# Reading a Nanobody Interface on a Winged Helix-Turn-Helix Domain

The target was a winged helix-turn-helix domain-containing protein from Burkholderiaceae, and the sequence may be just one domain of it. This fold is common among DNA-binding proteins. The binder was a nanobody of 117 residues, numbered here simply from one end of the chain to the other. Nobody has made or tested any binder described here; the structures and the binding effects alike are computed.

Target sequence: MTQTQVLLKHLRKAGSITQREALLDHGVQSLTRRITELRDAGFNIHSSMRAHPVTGQRYCRYILGTPEKL

Starting binder sequence: EVQLVESGGGLVQTGGSLRLSCTASGSTSRVNGMGWYRQVPGTQYELVAGIASSGTAVYEDSVKGRFTISRDNAKNTLYLQMNSLKPEDTGMYYCAGRDSGNRLLSWGQGTQVTVSS

Predicted complex (target, then binder):
Amino acid sequence: MTQTQVLLKHLRKAGSITQREALLDHGVQSLTRRITELRDAGFNIHSSMRAHPVTGQRYCRYILGTPEKL
Amino acid sequence: EVQLVESGGGLVQTGGSLRLSCTASGSTSRVNGMGWYRQVPGTQYELVAGIASSGTAVYEDSVKGRFTISRDNAKNTLYLQMNSLKPEDTGMYYCAGRDSGNRLLSWGQGTQVTVSS
């Protein structure tokens, strides 16, 4: 199973993912590249910029949306 | 403008195989990723398989291991090899292309796949 296919499986189950989750749960180093591949392939994925409530560190949460209508 | 034409659908028995083709014409340099969608009438469209501009293929769980998406850039043609077909694979299959911003550029009129038991 490719890293991109692994991340799709995660998104189907959890609805979203961050870079930290991708690394810790799946060993995936380049989440943004995998997300680009999923978007190219036709998956509707939104970016949500967040800030850590304690540290203030900014990060992106990628959210799997509903399929685009044809 | 980009135009997409699907072909290769038909009637096949359970366990059979079909190969769908989708040929792009017009402003084909605008096409980034491509994918196959299917619909049983009265239901929502389902992305079956997609291929990124990098060549990475992604599959819906229900078809993984049975379907193979591929692309011949020299011929501007997208393929879907469908093996071990099941009645639940029955539907109208559409090819779609997207630009580098992931905006839908075009989709075809569809090709019917019917799998009999």

The site combined two helical stretches of the target, Thr4 to Arg12 and Thr36 to Ala41, with nearby loops, including Gly42, Phe43 and the tail from Pro67 to Leu70. It offered acidic residues (Glu37, Asp40, Glu68), basic ones (Arg12, Arg39) and greasy ones (Leu8, Leu38, Phe43, Leu70).

In the starting model, the binder's CDR1 and CDR2 faced mainly the helices. Its CDR3 reached Arg39, Asp40, Gly42 and the tail, where several framework aromatics also met target Leu70. Each candidate below was built on the best design so far, the parent sequence.

## 1. Gly33Pro

The first candidate carried Gly33Pro in the binder's CDR1. The predicted effect was strongly negative, and the parent sequence stayed as it was. Gly33 had sat at the edge of contact with target Asp40; with proline there, the model settled on no trustworthy pose. Proline is bulkier and more rigid than glycine, which may not have suited this tight spot.

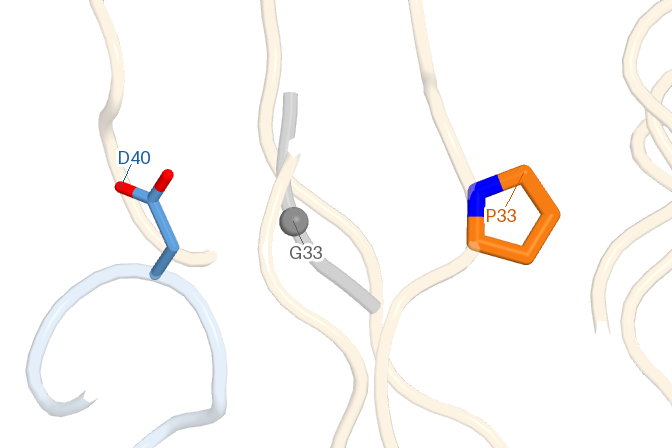
Close-up of Gly33Pro laid onto the earlier design's pose, with the old side chain in gray, the new one in orange and target Asp40 in blue. Here and below, any dashes link polar atoms that lie close in one sampled model; a bond that most other predictions lack is treated as absent in the text.

## 2. Ala52His/Val58Tyr

Next came two CDR2 mutations together, Ala52His/Val58Tyr. This candidate was predicted to bind far worse than the parent sequence, which was kept. In the parent, Ala52 nestled against target Glu37 and Asp40, while Val58 covered target Leu38, Ala41 and Phe43. The double mutant had no reliable pose. Both new side chains were larger, so crowding is a plausible cause, but this candidate alone could not say which mutation mattered.

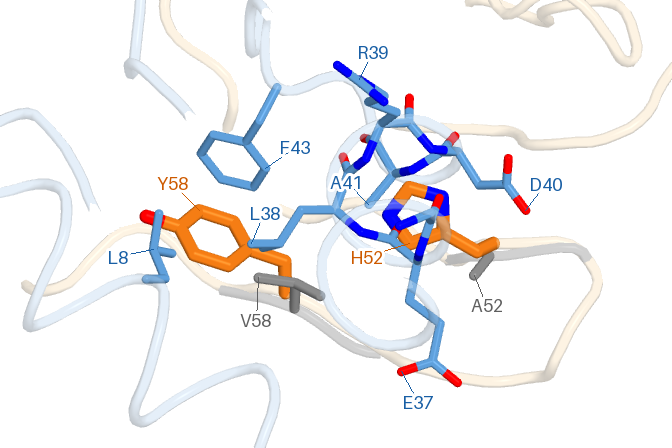
Close-up of Val58Tyr and Ala52His laid onto the earlier design's pose, with target residues Leu8, Thr36, Glu37, Leu38, Arg39, Asp40, Ala41 and Phe43.

## 3. Val58Tyr

Here Val58Tyr was tried alone, and predicted binding was essentially unchanged. The parent sequence therefore stayed in place. The tyrosine touched more of the target than valine had, adding Thr4, Gln5, Leu8 and Glu37, with a hydrogen bond to Glu37. Elsewhere, however, binder Thr56 lost its contacts with target Thr4 and Glu37, and the backbone of binder Tyr59 lost its hydrogen bond to target Gln5. Those gains and losses may have cancelled out. The result also shifted suspicion for the previous candidate toward Ala52His.

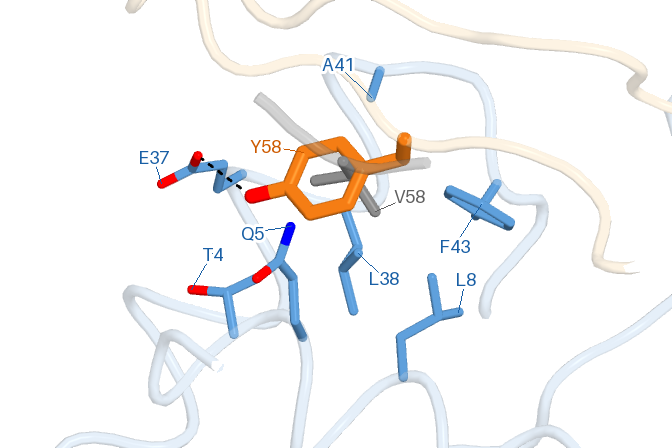
Close-up of Val58Tyr with target residues Thr4, Gln5, Leu8, Glu37, Leu38, Ala41 and Phe43.

## 4. Gly50Ala

The fourth candidate changed Gly50Ala, also in CDR2. Predicted binding was greatly reduced, so the mutation was not carried forward. Gly50 had made only a glancing contact with target Ala41, yet the mutant yielded no dependable pose. The change adds a single methyl group, which suggests that there was very little spare room at this position.

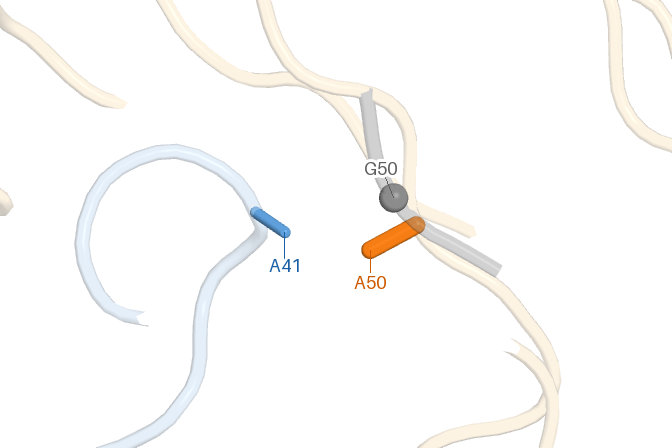
Close-up of Gly50Ala with target residue Ala41.

## 5. Leu104Glu

Attention then moved to CDR3, with Leu104Glu. It was predicted to bind far worse, and the parent sequence was retained. Leu104 had rested on target Leu70, one nonpolar side chain against another. Glutamate brought a negative charge to that greasy contact, a likely reason for the poor result, and no confident placement emerged.

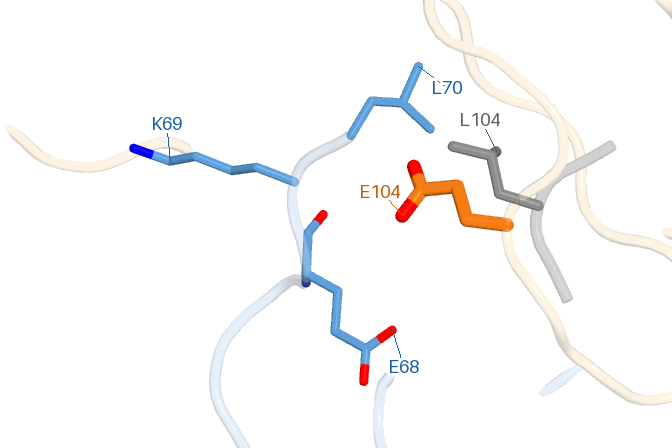
Close-up of Leu104Glu with target residues Glu68, Lys69 and Leu70.

## 6. Ala52Ser

This candidate returned to CDR2 with Ala52Ser on its own. The predicted effect was strongly negative, and alanine stayed in the parent sequence. Serine is only slightly larger than alanine, but it is polar. The mutant's pose could not be trusted, so its lost contacts cannot be read in detail. One inference is that the spot beside target Glu37 and Asp40 favored a side chain that was nonpolar as well as small.

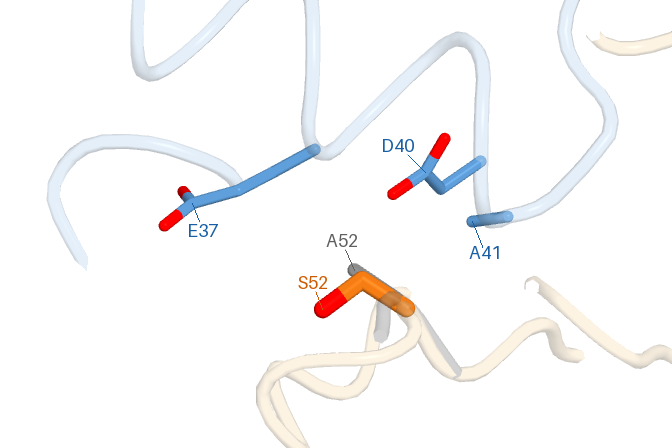
Close-up of Ala52Ser with target residues Glu37, Asp40 and Ala41.

## 7. Arg98Asn/Asn102Ala

Two CDR3 mutations came together in Arg98Asn/Asn102Ala. Predicted binding was reduced, and neither mutation was kept. In the parent sequence, Arg98 formed a salt bridge with target Glu68 and lay over Gly42. Asn102 contacted target Arg39, and its side chain hydrogen-bonded to the backbone of Asp40. Asparagine has no charge to offer Glu68, and alanine's side chain cannot hydrogen-bond, so both changes removed useful chemistry. The model was unsure of the pose, and the shares of the loss could not be separated.

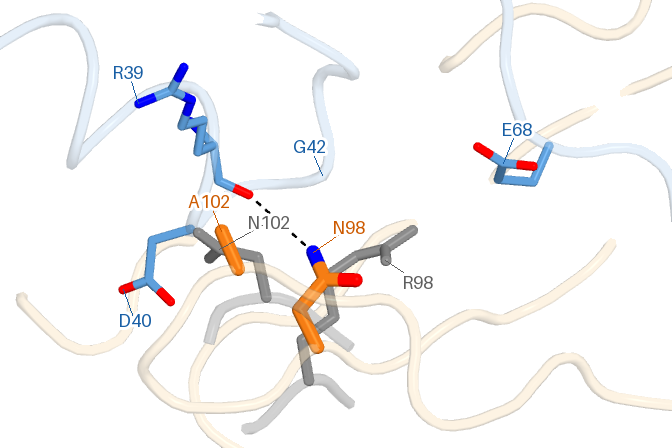
Close-up of Arg98Asn and Asn102Ala with target residues Arg39, Asp40, Gly42 and Glu68.

## 8. Asn102His

The same CDR3 position came up again, this time as Asn102His. This candidate was predicted to bind better, and it became the new parent sequence. The histidine kept the contact with target Arg39 and added one with Asp40. Its hydrogen bond now went to the side chain of Asp40, where asparagine's had gone to the backbone. Histidine's larger, polar ring may simply have engaged this acidic residue more fully.

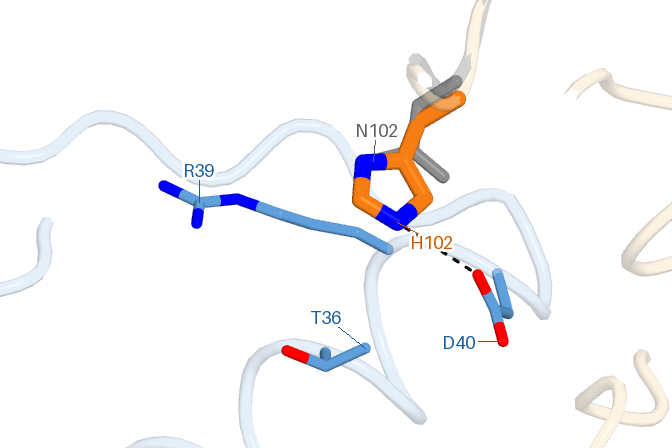
Close-up of Asn102His with target residues Thr36, Arg39 and Asp40.

## 9. Gly50Ala/Ser54Asp

On the updated parent, Gly50Ala reappeared with a partner, Ser54Asp. The pair was predicted to bind far worse, and both mutations were dropped. Ser54 had been hydrogen-bonded to target Glu37, and aspartate would bring a second negative charge near that glutamate. That may have hurt, but Gly50Ala had already looked severely damaging alone, so the contribution of Ser54Asp stayed unknown. Again, the model gave no pose worth interpreting.

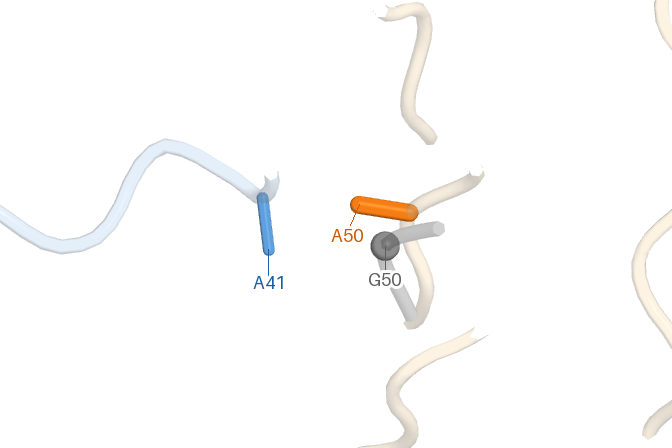
Close-up of Gly50Ala with target residue Ala41.

## 10. Asn32Ile/Ser53Asn

The next candidate joined a CDR1 mutation to a CDR2 one: Asn32Ile/Ser53Asn. Predicted binding was improved, and both mutations entered the parent sequence. The contacts did not explain why. Asn32 had hydrogen-bonded to target Asp40, whereas isoleucine only grazed it. At position 53, the backbone hydrogen bond to Asp40 survived, but the one made by the serine side chain disappeared. On paper the interface had lost polar contacts, and the benefit could not be assigned to either mutation.

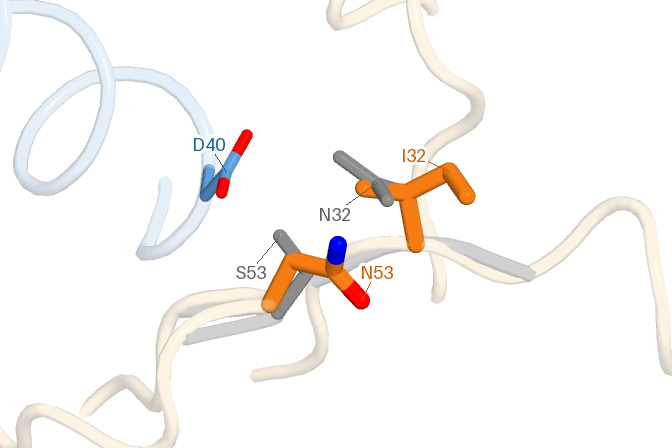
Close-up of Ser53Asn and Asn32Ile with target residue Asp40.

## 11. Gly33Tyr

CDR1 position 33 was revisited with Gly33Tyr. The predicted effect was negative, and by a wide margin, so glycine remained. As with proline there, no confident pose came back. Tyrosine is far larger than glycine, and a lack of space beside target Asp40 would account for both results.

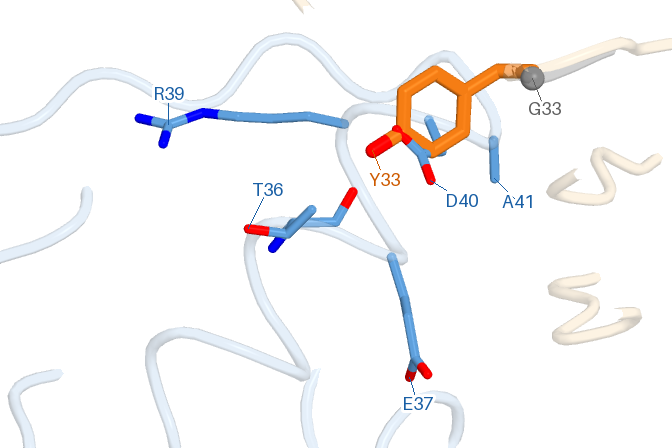
Close-up of Gly33Tyr laid onto the earlier design's pose, with target residues Thr36, Glu37, Arg39, Asp40 and Ala41.

## 12. Leu104Tyr

Leu104Tyr put an aromatic residue at the tip of CDR3. It was predicted to bind worse, and the parent sequence was unchanged. Leu104 now had only light contact with target Glu68 and Lys69. The tyrosine lay on Glu68 and hydrogen-bonded to the backbone of Gly42, while the side chain of binder Arg98 gained hydrogen bonds to the backbones of target Arg39, Gly42 and Phe43. More contacts, then, but a poorer prediction, and the contact list does not explain it.

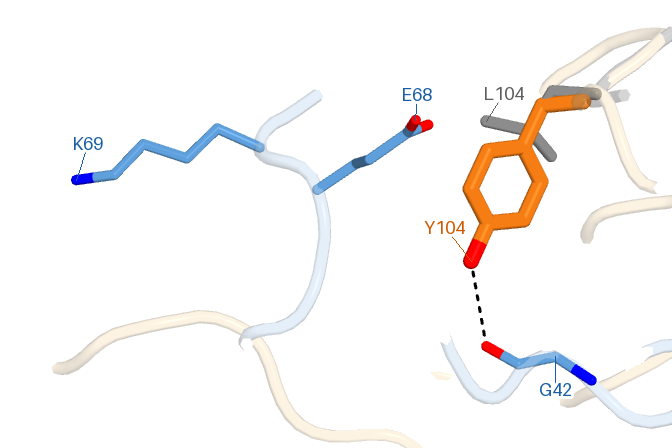
Close-up of Leu104Tyr with target residues Gly42, Glu68 and Lys69.

## 13. Met34Ile

In CDR1, Met34Ile exchanged one nonpolar side chain for another. Predicted binding was improved, and isoleucine joined the parent sequence. Both residues merely brushed target Asp40 and Ala41. Meanwhile, binder Thr56 lost its contact with target Thr4, and binder Val58 lost Ala41. Nothing at the interface accounted for the gain; an effect inside the binder itself is possible, but was not shown.

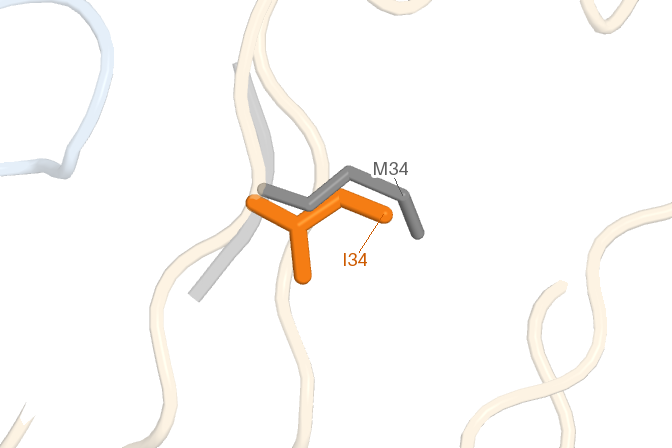
Close-up of Met34Ile, with no target residue close enough to be drawn.

## 14. Gly33Ser

Gly33Ser was the smallest change yet at this CDR1 position. Even so, it was predicted to bind far worse, and glycine was kept. This time there were contacts to read: the serine lay against target Asp40 and hydrogen-bonded to its backbone. Nearby, binder Val58 regained target Ala41 but lost Leu8. A new hydrogen bond had not rescued the prediction, which fits the idea that any side chain here came at a cost.

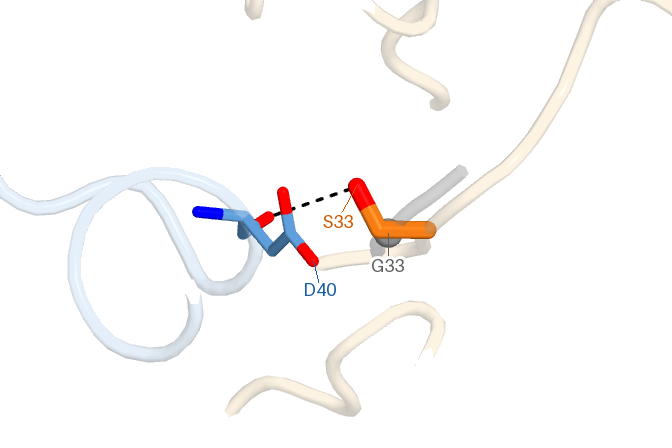
Close-up of Gly33Ser with target residue Asp40.

## 15. Asn53Tyr

Position 53, already changed once, now received Asn53Tyr. Predicted binding stayed about the same, so the parent sequence kept its asparagine. The hydrogen bond to target Asp40 came from the binder's backbone, and it was present with either residue. That may be why such a large change in side chain made so little difference.

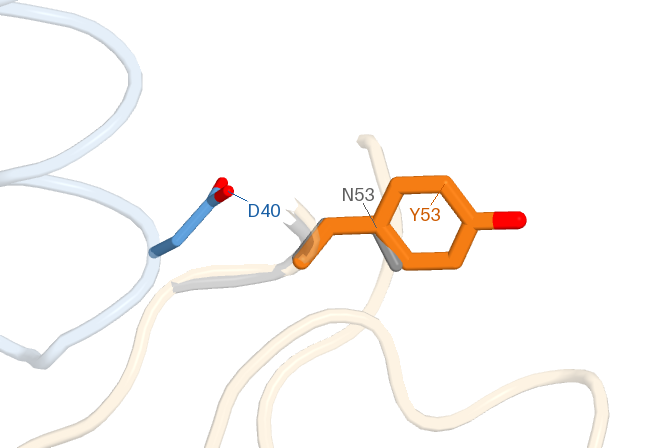
Close-up of Asn53Tyr with target residue Asp40.

## 16. Ala52Pro/Leu104Tyr

This candidate paired Ala52Pro in CDR2 with the earlier Leu104Tyr in CDR3. Predicted binding was greatly reduced, and neither change was adopted. In the parent sequence, Ala52 touched target Glu37 and Asp40, and Leu104 covered Glu68 and Leu70. With both replaced, the pose was no longer dependable. Leu104Tyr alone had been predicted to do less damage, so Ala52Pro probably added to the harm, perhaps through proline's rigidity.

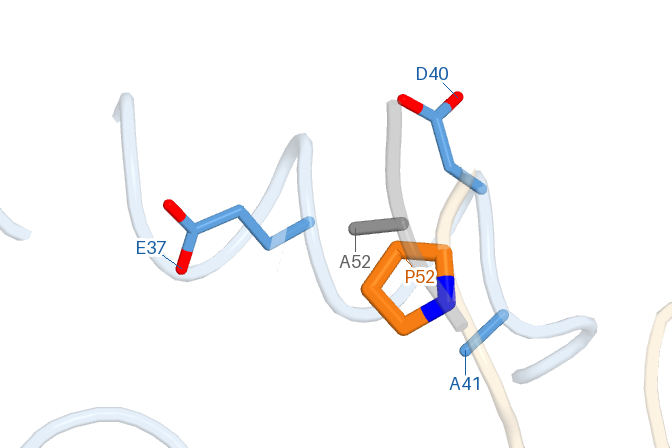
Close-up of Ala52Pro with target residues Glu37, Asp40 and Ala41.

## 17. Ala52Ile/Arg98Pro

Ala52Ile/Arg98Pro again touched both loops. The pair was predicted to bind far worse, and the parent sequence stood. Isoleucine is nonpolar like alanine, but much bulkier. Proline cannot carry the positive charge that Arg98 used in its salt bridge with target Glu68. Either change could have been responsible, and with no trustworthy pose the two could not be told apart.

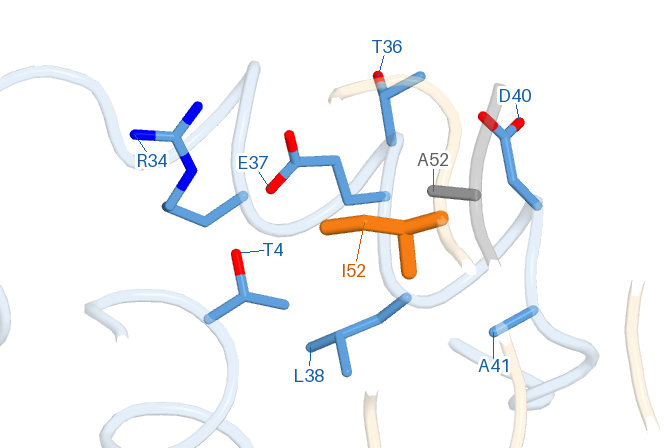
Close-up of Ala52Ile laid onto the earlier design's pose, with target residues Thr4, Arg34, Thr36, Glu37, Leu38, Asp40 and Ala41.

## 18. Gly33Pro

Gly33Pro, the mutation of the first candidate, was tried again on the much-changed parent sequence. The predicted effect was once more strongly negative, and glycine stayed. The model again failed to commit to a pose. The mutations gathered since the first attempt had not made proline acceptable beside target Asp40.

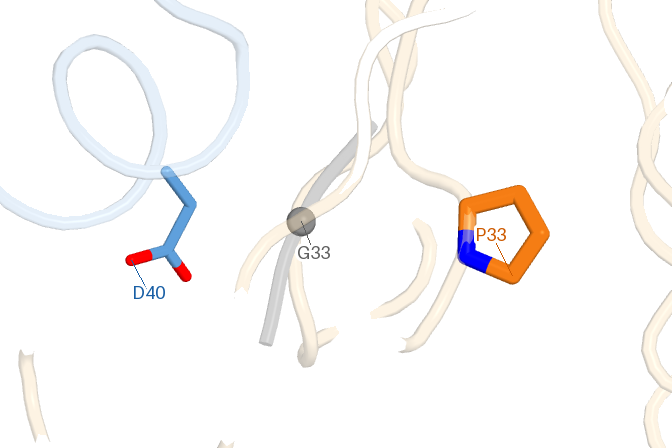
Close-up of Gly33Pro laid onto the earlier design's pose, with target residue Asp40.

## The final design

The best design was therefore the parent sequence left by Met34Ile. It carried four mutations from the start: Asn32Ile, Met34Ile, Ser53Asn and Asn102His. It was predicted to bind far better than the starting design, with a confidently modelled interface.

Final binder sequence: EVQLVESGGGLVQTGGSLRLSCTASGSTSRVIGIGWYRQVPGTQYELVAGIANSGTAVYEDSVKGRFTISRDNAKNTLYLQMNSLKPEDTGMYYCAGRDSGHRLLSWGQGTQVTVSS

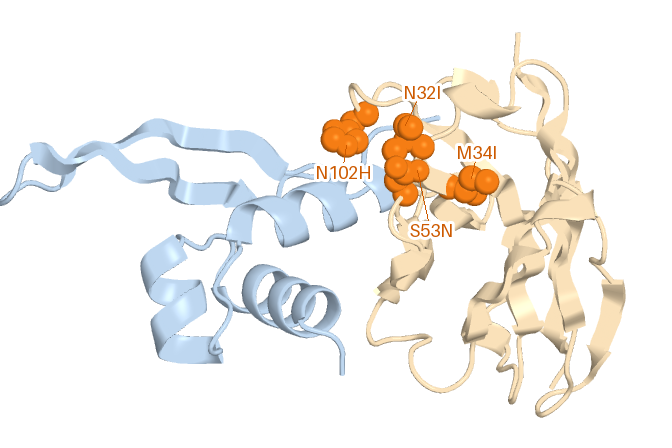
The whole final complex, with the target in pale blue, the binder in pale orange and the side chains that differ from the start as orange spheres.

## What this target wants from a binder

The predictions favored very small residues where CDR1 and CDR2 met the helix around target Asp40. Glycine was best at binder position 33, where proline, serine and tyrosine all fared far worse. Glycine was also favored at 50, and alanine at 52, where serine alone was strongly unfavorable. Larger residues at 52 appeared only in combinations, so the evidence against them is less direct.

For target Asp40, the predictions favored histidine at binder position 102. Position 53 was more forgiving, since its backbone made the lasting contact. Isoleucine at 34 was also favored, and isoleucine at 32 came with a gain shared with Ser53Asn, though the contacts explained neither result.

Toward the target's tail, leucine was favored at 104 over glutamate or tyrosine. Arginine at 98 looked valuable for its salt bridge with Glu68, though it was only ever replaced alongside another residue. Valine at 58 suited the greasy patch of Leu8, Leu38 and Phe43, and tyrosine did about as well.

Other modelled contacts were never varied: binder Tyr37, Tyr45, Tyr94 and Trp107 against target Leu70, Leu47 against Gly42 and Phe43, and Glu60 paired with Arg12. Keeping them is a reasonable default, not a tested lesson. What the predictions warn against most clearly is adding bulk at the tight glycines, polarity at position 52, or negative charge at position 104. They also caution against counting contacts, since some candidates gained them without any predicted benefit.